Substitutions in a nanobody modelled against an AdoMet activation domain-containing protein

The starting design is a 113-residue nanobody that sits against an AdoMet activation domain-containing protein from an Ignavibacteriales bacterium, using its framework as well as its CDR loops. All structures and binding changes described here come from computation, and none has been measured. Residues are numbered sequentially along each chain, without an antibody numbering scheme.

Target sequence: MDSIISLKQSILKDFQIDYNDCSINENKIIELLGYNDDTVPETVEESVKYILNELPGKVKLHSGYKIFNPRKVILDNNKFIIDNRLFNCGKIIYSSLKKSESISFLVASIGKEIENWSRHFMDNNEMLKGYLIDKIASELVEQLADKTEKFLEDDLEEIELKATNRYSPGYCGWSVSDQQNLFSLLPSMFCGVSVNSDSLMTPIKSVSAVIGVGKQVEKKDYQCSICDIDFCYKRERNA

Starting nanobody sequence: DVQLVESGGGLVQPGGSLRLSCAASESDFSSYNMAWYRQGPGEQRELVAVISPDGETAYADSVKGRFTISRDNAKNMVYLLMSNLRPEDTAVYYCNRDSDGPWGQGTQVTVSS

A model of the two together, with the target as the first chain:
């Protein structure tokens, strides 16, 4: 199977993901909340069970990726360029991307209804439920991104290509302002996601990322030890 | 309307040099990234070099170290100095400021002994 030659055009795919393919259960949530072997308050257990029972009806799992035609991509000088859109990703991200033959964008969203649901509880002074929904939503969109990344990797394997780790605007020393450039190269409302004037995604529980693609790339441990960000979700989730 | 006119192409021997020019008709030229693309015989158009408004540059691996992109914002000009030319550099060369913009006729570069 021809790897780089078969990418004469960009590849665009999107998916509706079955909620049941995600691993969100009571034990996982208790762990995310930081309870060890300690007694979990009854109100917390009851709230988690309630939320998990209602959760499938509150989310719409939509994700996808675009693999760019390598002829449109340049990696050079701590940045990458797609067509004439320049992305100042910085040394940390560039070091992982620099052997790539092309770039892929990845987008994942769990929809807007879940953030309205959390806000409903906050507005009605049910702060625990509002907080729990927000925590669960963040974990769920990351799991959706993980699944979507696996789909990308499977497609790449069929043409003998590999992928780097995923990196997002606003992390690892990369300005969030490049979010505008990222979405300018995707179809309007890709995976139901748009970007506001502050470069923030709507729905809030969404992920955007770039992934290097090529024969000589590999996944590595995130290099959080040289990253200047004091607090980073990748460092927390992967630690 | 933005018009981009490429010039400076020609026939050159391997190892030779050429300087391509791109003239822009719009006074807002200085606010855009500018790029050179090329399209070889039977090939798709490919990105060769980019230069930002502030002069930051990037090059495809196939031309890095041999080609130099530059700009003159006062004259609305973008240049591509091509050195140590090889037969595989044979192509029509285009400049553009937008990936979706209309393309000009380009300028032909032929590297042949």
């Amino acid at each position: 199977m021809d790897s780089i030659i078969s990418l004469k055009q960009s590849i665009l795919k999107d998916f509706q993901i079955d909620y049941n393919d995600c691993s969100i259960n009571e034990n996982k949530i208790i762990e995310l909340l930081g309870y060890n072997d300690d007694t979990v308050p009854e109100t917390v257990e009851e709230s988690v069970k309630y939320i998990l029972n209602e959760l499938p009806g509150k989310v719409k799992l939509h994700s996808g990726y675009k693999i760019f035609n390598p002829r449109k991509v340049i990696l050079d000088n701590n940045k990458f360029i797609i067509d004439n859109r320049l992305f100042n990703c910085g040394k940390i991200i560039y070091s992982s991307l620099k052997k790539s033959e092309s770039i892929s964008f990845l987008v994942a969203s769990i929809g807007k209804e879940i953030e309205n649901w959390s806000r409903h509880f906050m507005d009605n002074n049910e702060m625990l439920k509002g907080y729990l929904i927000d925590k669960i939503a963040s974990e769920l969109v990351e799991q959706l991104a993980d699944k979507t990344e696996k789909f990308l990797e499977d497609d790449l394997e069929e043409i003998e290509l590999k992928a780097t780790n995923r990196y997002s605007p606003g992390y690892c020393g990369w300005s969030v302002s490049d979010q505008q450039n990222l979405f300018s190269l995707l179809p309007s409302m890709f995976c139901g996601v748009s970007v506001n004037s502050d470069s923030l995604m709507t729905p809030i529980k969404s992920v955007s990322a770039v992934i290097g693609v090529g024969k000589q790339v590999e996944k590595k441990d995130y290099q959080c030890s040289i990253c200047d960000i004091d607090f980073c979700y990748k460092r927390e989730r992967n630690a | 309307d933005v018009q981009l006119v490429e010039s400076g192409g020609g026939l050159v021997q391997p190892g030779g040099s050429l300087r391509l020019s791109c003239a822009a008709s719009e006074s807002d030229f200085s606010s855009y990234n500018m790029a050179w693309y090329r399209q070889g015989p039977g090939e798709q158009r490919e990105l060769v070099a980019v230069i930002s408004p502030d002069g930051e540059t990037a090059y495809a691996d196939s031309v890095k170290g041999r080609f130099t992109i530059s700009r003159d914002n006062a004259k609305n000009m973008v240049y591509l100095l091509m050195s140590n030319l090889r037969p595989e550099d044979t192509a029509v060369y285009y400049c553009n400021r937008d990936s979706d913009g209309p393309w000009g006729q380009g300028t032909q570069v032929t590297v042949s002994s």

In the framework, Gln44 hydrogen bonds to target Asn69 and the backbone of target Lys8, while Glu46 and Lys64 form salt bridges with target Arg71 and Asp76, respectively. Leu47 makes a backbone-to-backbone hydrogen bond with target Arg71 and lies against target Lys72, Ile74 and Asp83, and Ala60 also touches Ile74. In CDR2, Ala58 rests on target Asp76 and Ile81, and the Tyr59 backbone bonds to Asp76. Asn33 in CDR1 and the backbone of Arg97 in CDR3 both hydrogen bond to target Asn84, and Ser99 meets target Asp83. Each variant is built on, and compared with, the best design so far, called the template.

The variant p.Glu56His + p.Tyr59Phe ranks far worse than the starting design. Binder Glu56 had only grazed target Lys79, Leu86 and Asn88, and Tyr59 bonded to target Asp76 through its backbone, which phenylalanine could also do. The variant cannot be placed reliably on the target, so there are no new contacts to show whether the lost charge or the lost hydroxyl matters.

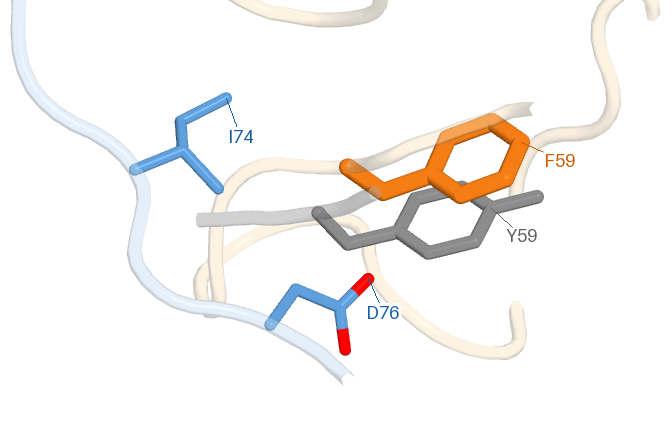
The p.Tyr59Phe substitution near target Ile74 and Asp76, with the old side chain gray, the new one orange and target residues blue. Throughout, dashed lines are the polar contacts of just the one model drawn; the text counts only contacts that most of the models share.

With p.Ser31Thr + p.Ala58Gly, predicted binding is improved, and this variant becomes the template. Position 31 in CDR1 has no persistent target contact as either residue. Gly58 only brushes the target strand residues Asp76 and Ile81 on which alanine rested, but binder Glu56 gains a hydrogen bond to target Asn88, and the Thr57 backbone gains one to target Lys79. Removing the methyl group may let CDR2 settle closer, although the two substitutions are not tested separately.

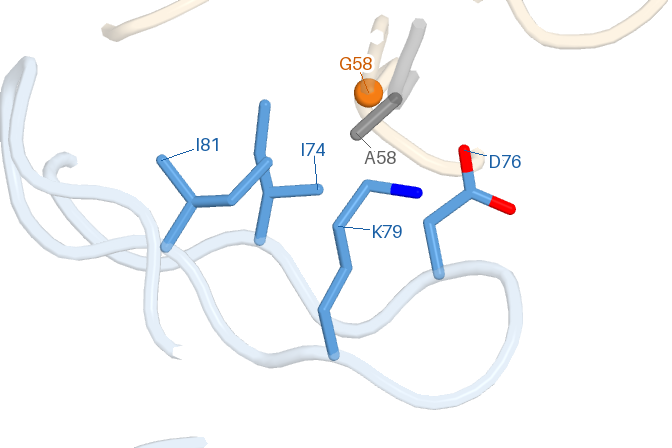
The p.Ala58Gly substitution with target Ile74, Asp76, Lys79 and Ile81.

Predicted binding is much weaker for p.Arg97Asn + p.Asp98Tyr in CDR3. Asn97 keeps the backbone bond to target Asn84. Asp98 lay at the edge of target Asn84 and Arg85, whereas tyrosine skims only Asn84. Binder Val50 gains contact with Asn84, but the bond from Glu56 to target Asn88 is lost. Removing an acid near Arg85 may contribute, though either substitution could be responsible.

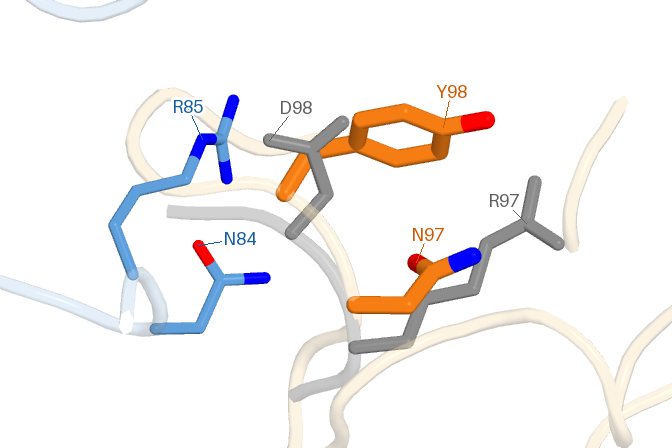
The p.Arg97Asn and p.Asp98Tyr substitutions beside target Asn84 and Arg85.

The single substitution p.Ala35Leu is expected to reduce affinity greatly. Binder Ala35, in CDR1, is just within reach of target Asn84, and the leucine variant yields no dependable model of the complex. A plausible reading is that the larger side chain crowds this target loop or the neighboring binder residues.

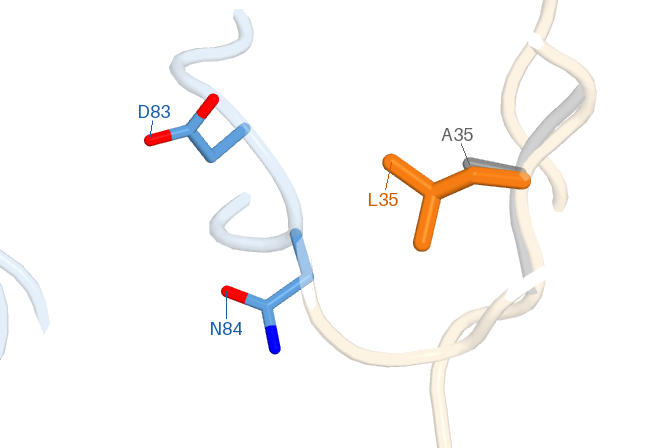
The p.Ala35Leu substitution near target Asp83 and Asn84.

The variant p.Arg97Ile ranks better and replaces the template. The backbone bond from position 97 to target Asn84 persists, and neighboring binder Asp98 now forms a salt bridge with target Arg85. A compact, β-branched side chain may steady CDR3, and removing a positive charge may leave Asp98 freer to pair with the target.

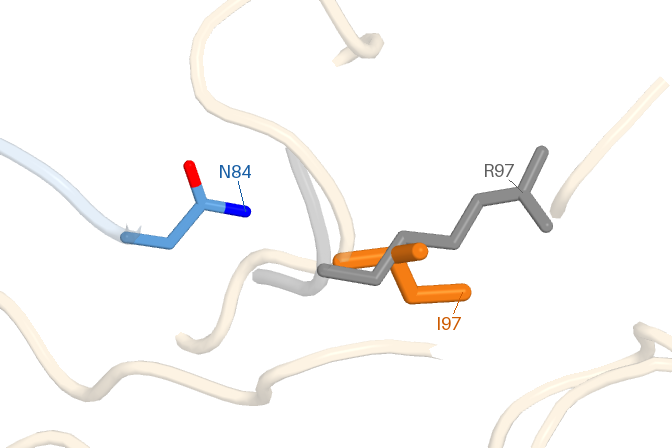
The p.Arg97Ile substitution with target Asn84.

For p.Thr57Leu, predicted binding is essentially unchanged, and the template keeps threonine. Both residues hydrogen bond to target Lys79 through the backbone. With no side-chain contact gained or lost, the identity of this CDR2 residue appears to matter little.

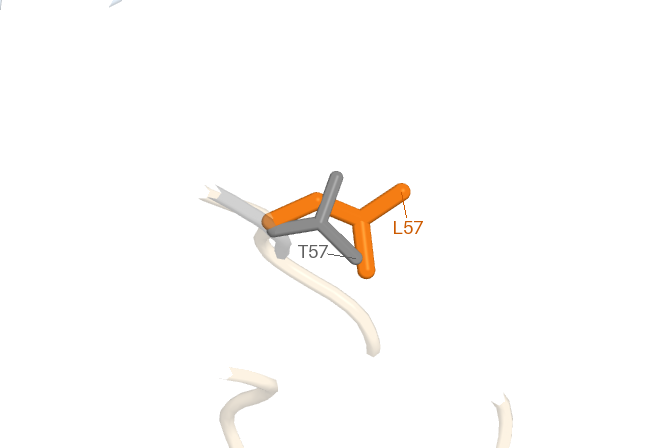
The p.Thr57Leu substitution, with no target residue near enough to be drawn.

Combining p.Glu56Ile + p.Asp98Arg sharply reduces predicted binding. Ile56 lies against target Lys79, which glutamate touched only lightly, but Arg98 replaces the salt-bridge partner of target Arg85 with a like charge and merely grazes Asn84. The binder shifts, and its Asn33 and Val50 both come away from target Leu86. The charge reversal is a likely contributor, but it is not isolated here.

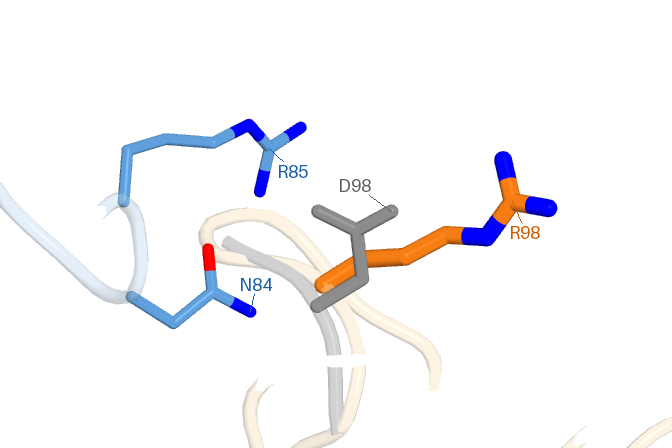
The p.Asp98Arg substitution beside target Asn84 and Arg85.

The pair p.Glu56Asp + p.Gly58Tyr ranks worse than the template. Both new residues add contacts: Asp56 meets target Leu86 and hydrogen bonds to Asn88, while Tyr58 covers target Ile74, Asp76 and Ile81. However, the binder moves. Its Asn33 gives up the bond to the target Asn84 backbone and its packing with Leu86, and instead touches Arg85 and bonds to Asn181 and the Leu86 backbone. Binder Tyr37 also loses a hydrogen bond to target Asp83. The added contacts seem not to compensate for those displaced.

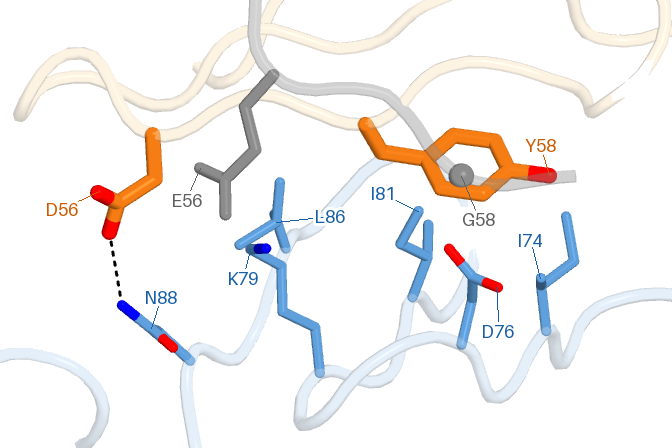
The p.Gly58Tyr and p.Glu56Asp substitutions among target Ile74, Asp76, Lys79, Ile81, Leu86 and Asn88.

Predicted binding is weaker with p.Asp98Phe. The salt bridge to target Arg85 disappears, and the ring makes only marginal contact with target Asn84. The substitution apparently places a hydrophobic group beside a polar loop that offers it little to pack against.

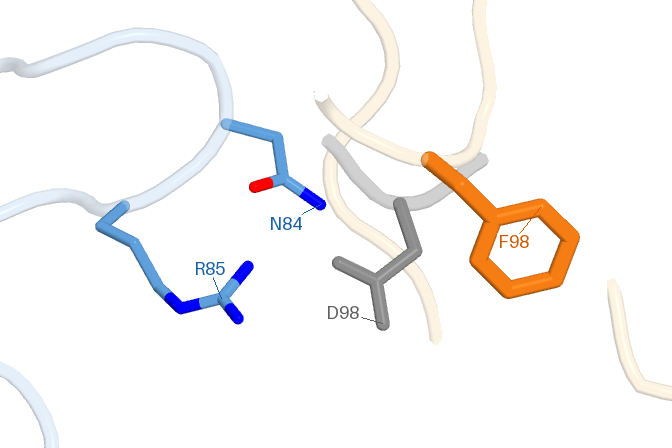
The p.Asp98Phe substitution next to target Asn84 and Arg85.

In CDR2, p.Val50Pro ranks far below the template. Binder Val50 sits on a hydrophobic patch formed by target Ile81 and Leu86, and no trustworthy placement emerges with proline. Proline lacks a backbone NH and fits poorly in β-strands, so it may distort the binder strand as well as disturb this packing.

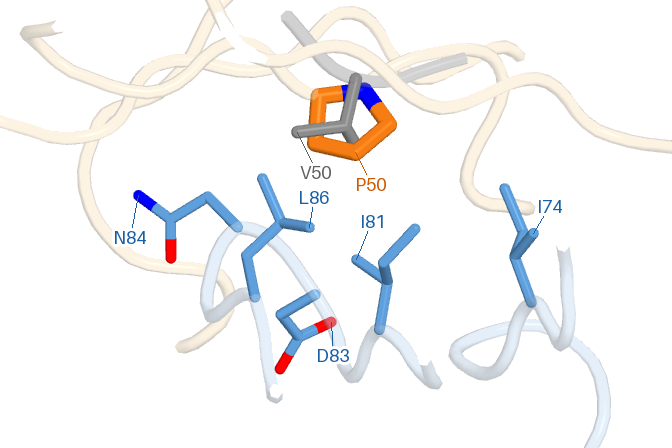
The p.Val50Pro substitution with target Ile74, Ile81, Asp83, Asn84 and Leu86.

A large drop in predicted binding follows p.Glu56Pro + p.Gly58His. Pro56 retains only a faint contact with target Leu86, while His58 presses on target Asp76 and Ile81. As in the Tyr58 variant, binder Asn33 leaves target Asn84 and Leu86 for Arg85 and Asn181, and Tyr37 loses its bond to Asp83. Binder Ala35 now meets target Asn84. The recurring pattern suggests that a ring at position 58 displaces the interface, although position 56 changes in both variants.

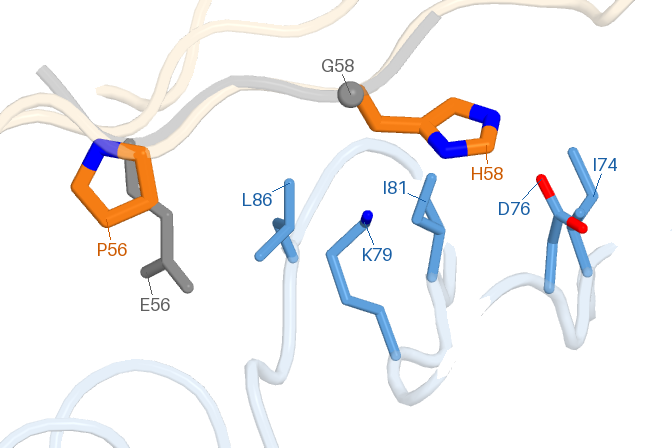
The p.Gly58His and p.Glu56Pro substitutions near target Ile74, Asp76, Lys79, Ile81 and Leu86, with the old binder superimposed on the new pose.

On its own, p.Gly58Ile is expected to reduce affinity severely. Isoleucine fills in against target Ile74, Asp76, Lys79 and Ile81, and binder Glu56 gains a salt bridge with Lys79. Yet the Thr57 backbone loses its bond to Lys79, and binder Asn33 and Val50 lose contact with target Leu86. This variant isolates position 58 and suggests that the side chain props apart surfaces that otherwise meet.

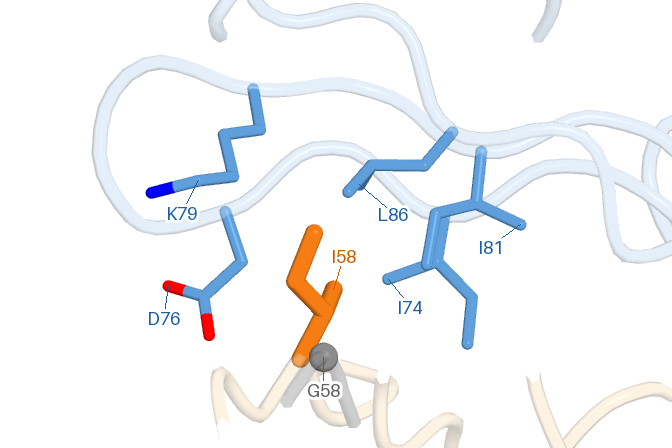
The p.Gly58Ile substitution with target Ile74, Asp76, Lys79, Ile81 and Leu86.

The variant p.Asn33Phe + p.Gly58Pro has much weaker predicted binding. In the template, binder Asn33 hydrogen bonds to the target Asn84 backbone and lies against Asn84 and Leu86. Phenylalanine cannot make that side-chain bond, and proline restricts the backbone where glycine was flexible. The modelled placement is too uncertain to show which change matters more.

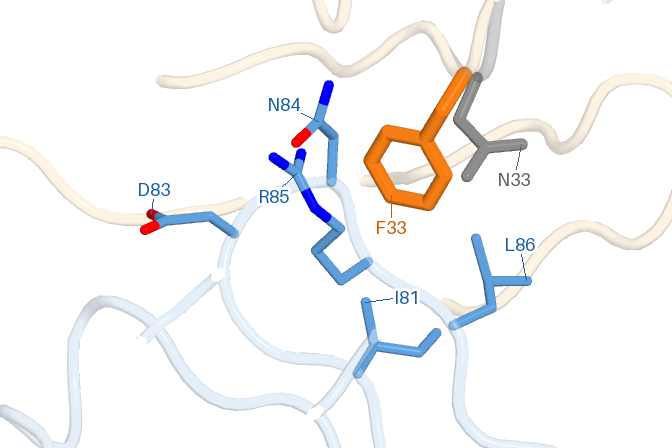
The p.Asn33Phe substitution near target Ile81, Asp83, Asn84, Arg85 and Leu86, with the variant superimposed on the earlier design's pose.

With p.Asp98Ile, the design ranks far worse. Like phenylalanine, isoleucine forfeits the salt bridge to target Arg85 and scarcely reaches Asn84. The contacts do not explain why the penalty is larger this time.

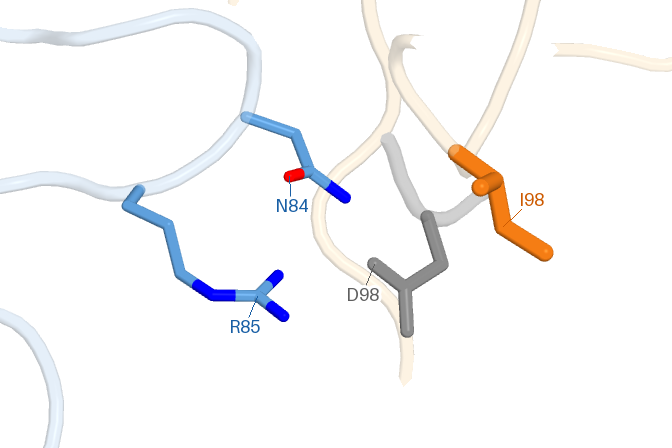
The p.Asp98Ile substitution beside target Asn84 and Arg85.

The CDR3 substitution p.Ser99Pro is expected to enhance affinity and is carried into the template. Proline rests on target Asp83 as serine did, while the salt bridge from binder Asp98 to target Arg85 is lost. The contacts therefore do not account for the gain, which may come from a stiffer loop. The result also shows that the salt bridge is dispensable here, so it may be only part of the reason for the preference for Asp98.

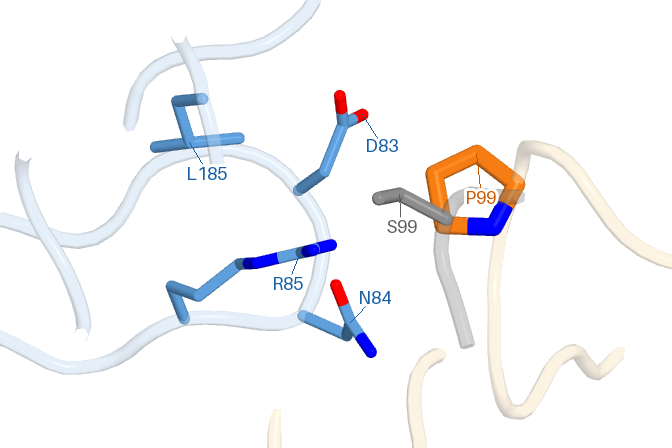
The p.Ser99Pro substitution with target Asp83, Asn84, Arg85 and Leu185.

At the same position, p.Pro99Arg greatly reduces predicted binding. Arginine keeps contact with target Asp83 and reaches Leu185, and binder Asn33 gains packing with target Asn84. However, the new positive charge lies close to target Lys66. Repulsion, together with the loss of proline's rigidity, probably outweighs the extra contact.

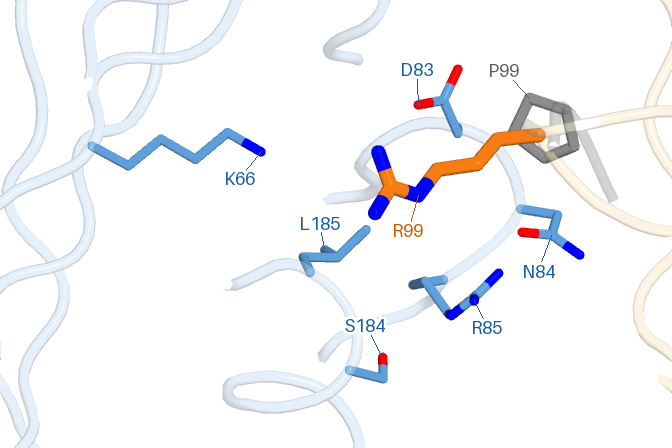
The p.Pro99Arg substitution among target Lys66, Asp83, Asn84, Arg85, Ser184 and Leu185.

For p.Ser52Leu + p.Gly58Ser, predicted binding is far weaker. Binder position 52 only skims target Leu86 as either residue. Ser58 hydrogen bonds to target Lys79, and Glu56 forms a salt bridge with it, but the backbone bonds from Thr57 to Lys79 and from Tyr59 to Asp76 are lost, as is the packing of Ala60 on target Ile74. Even a small side chain at position 58 may disturb this stretch, though a contribution from Leu52 cannot be excluded.

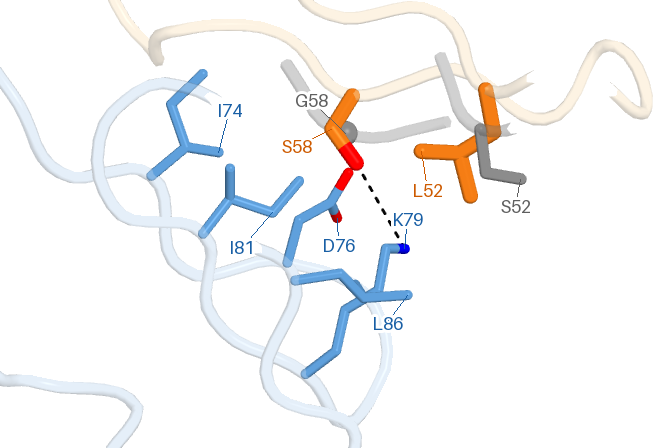
The p.Gly58Ser and p.Ser52Leu substitutions near target Ile74, Asp76, Lys79, Ile81 and Leu86.

The best design overall is p.Ser31Thr + p.Ala58Gly + p.Arg97Ile + p.Ser99Pro. It ranks far better than the starting design, and its interface is modelled with confidence.

Final nanobody sequence: DVQLVESGGGLVQPGGSLRLSCAASESDFSTYNMAWYRQGPGEQRELVAVISPDGETGYADSVKGRFTISRDNAKNMVYLLMSNLRPEDTAVYYCNIDPDGPWGQGTQVTVSS

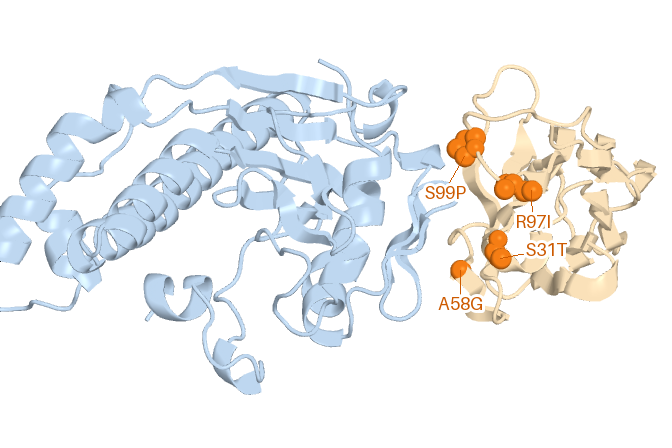
The whole final complex, with the target pale blue, the binder pale orange and the side chains that differ from the start as orange spheres.

Against this target, the predictions favor a binder that lies close along the strands bearing target Ile74, Asp76, Lys79 and Ile81 and meets the Asp83–Asn84 loop. Backbone hydrogen bonds from binder positions 47, 57, 59 and 97 reach target Arg71, Lys79, Asp76 and Asn84, respectively. Hydrophobic Leu47 and Ala60 cover target Ile74, and Val50 covers Ile81 and Leu86. Polar side chains supply the rest: binder Asn33 to the Asn84 backbone, Tyr37 to Asp83, Gln44 to Lys8 and Asn69, and Lys64 to Asp76, with Glu46 resting against Arg71. The framework contacts are retained throughout the selected designs, but no substitution tests them.

Among the residues tried in the binder, the predictions favor glycine at 58, alanine at 35, isoleucine at 97, aspartate at 98 and proline at 99, while 57 accepts threonine or leucine. They disfavor bulk at 35, proline at 50, hydrophobic replacements at 98 and a positive charge at 99 near target Lys66. They also disfavor filling position 58, where new side-chain contacts repeatedly come at the expense of the surrounding hydrogen bonds and packing.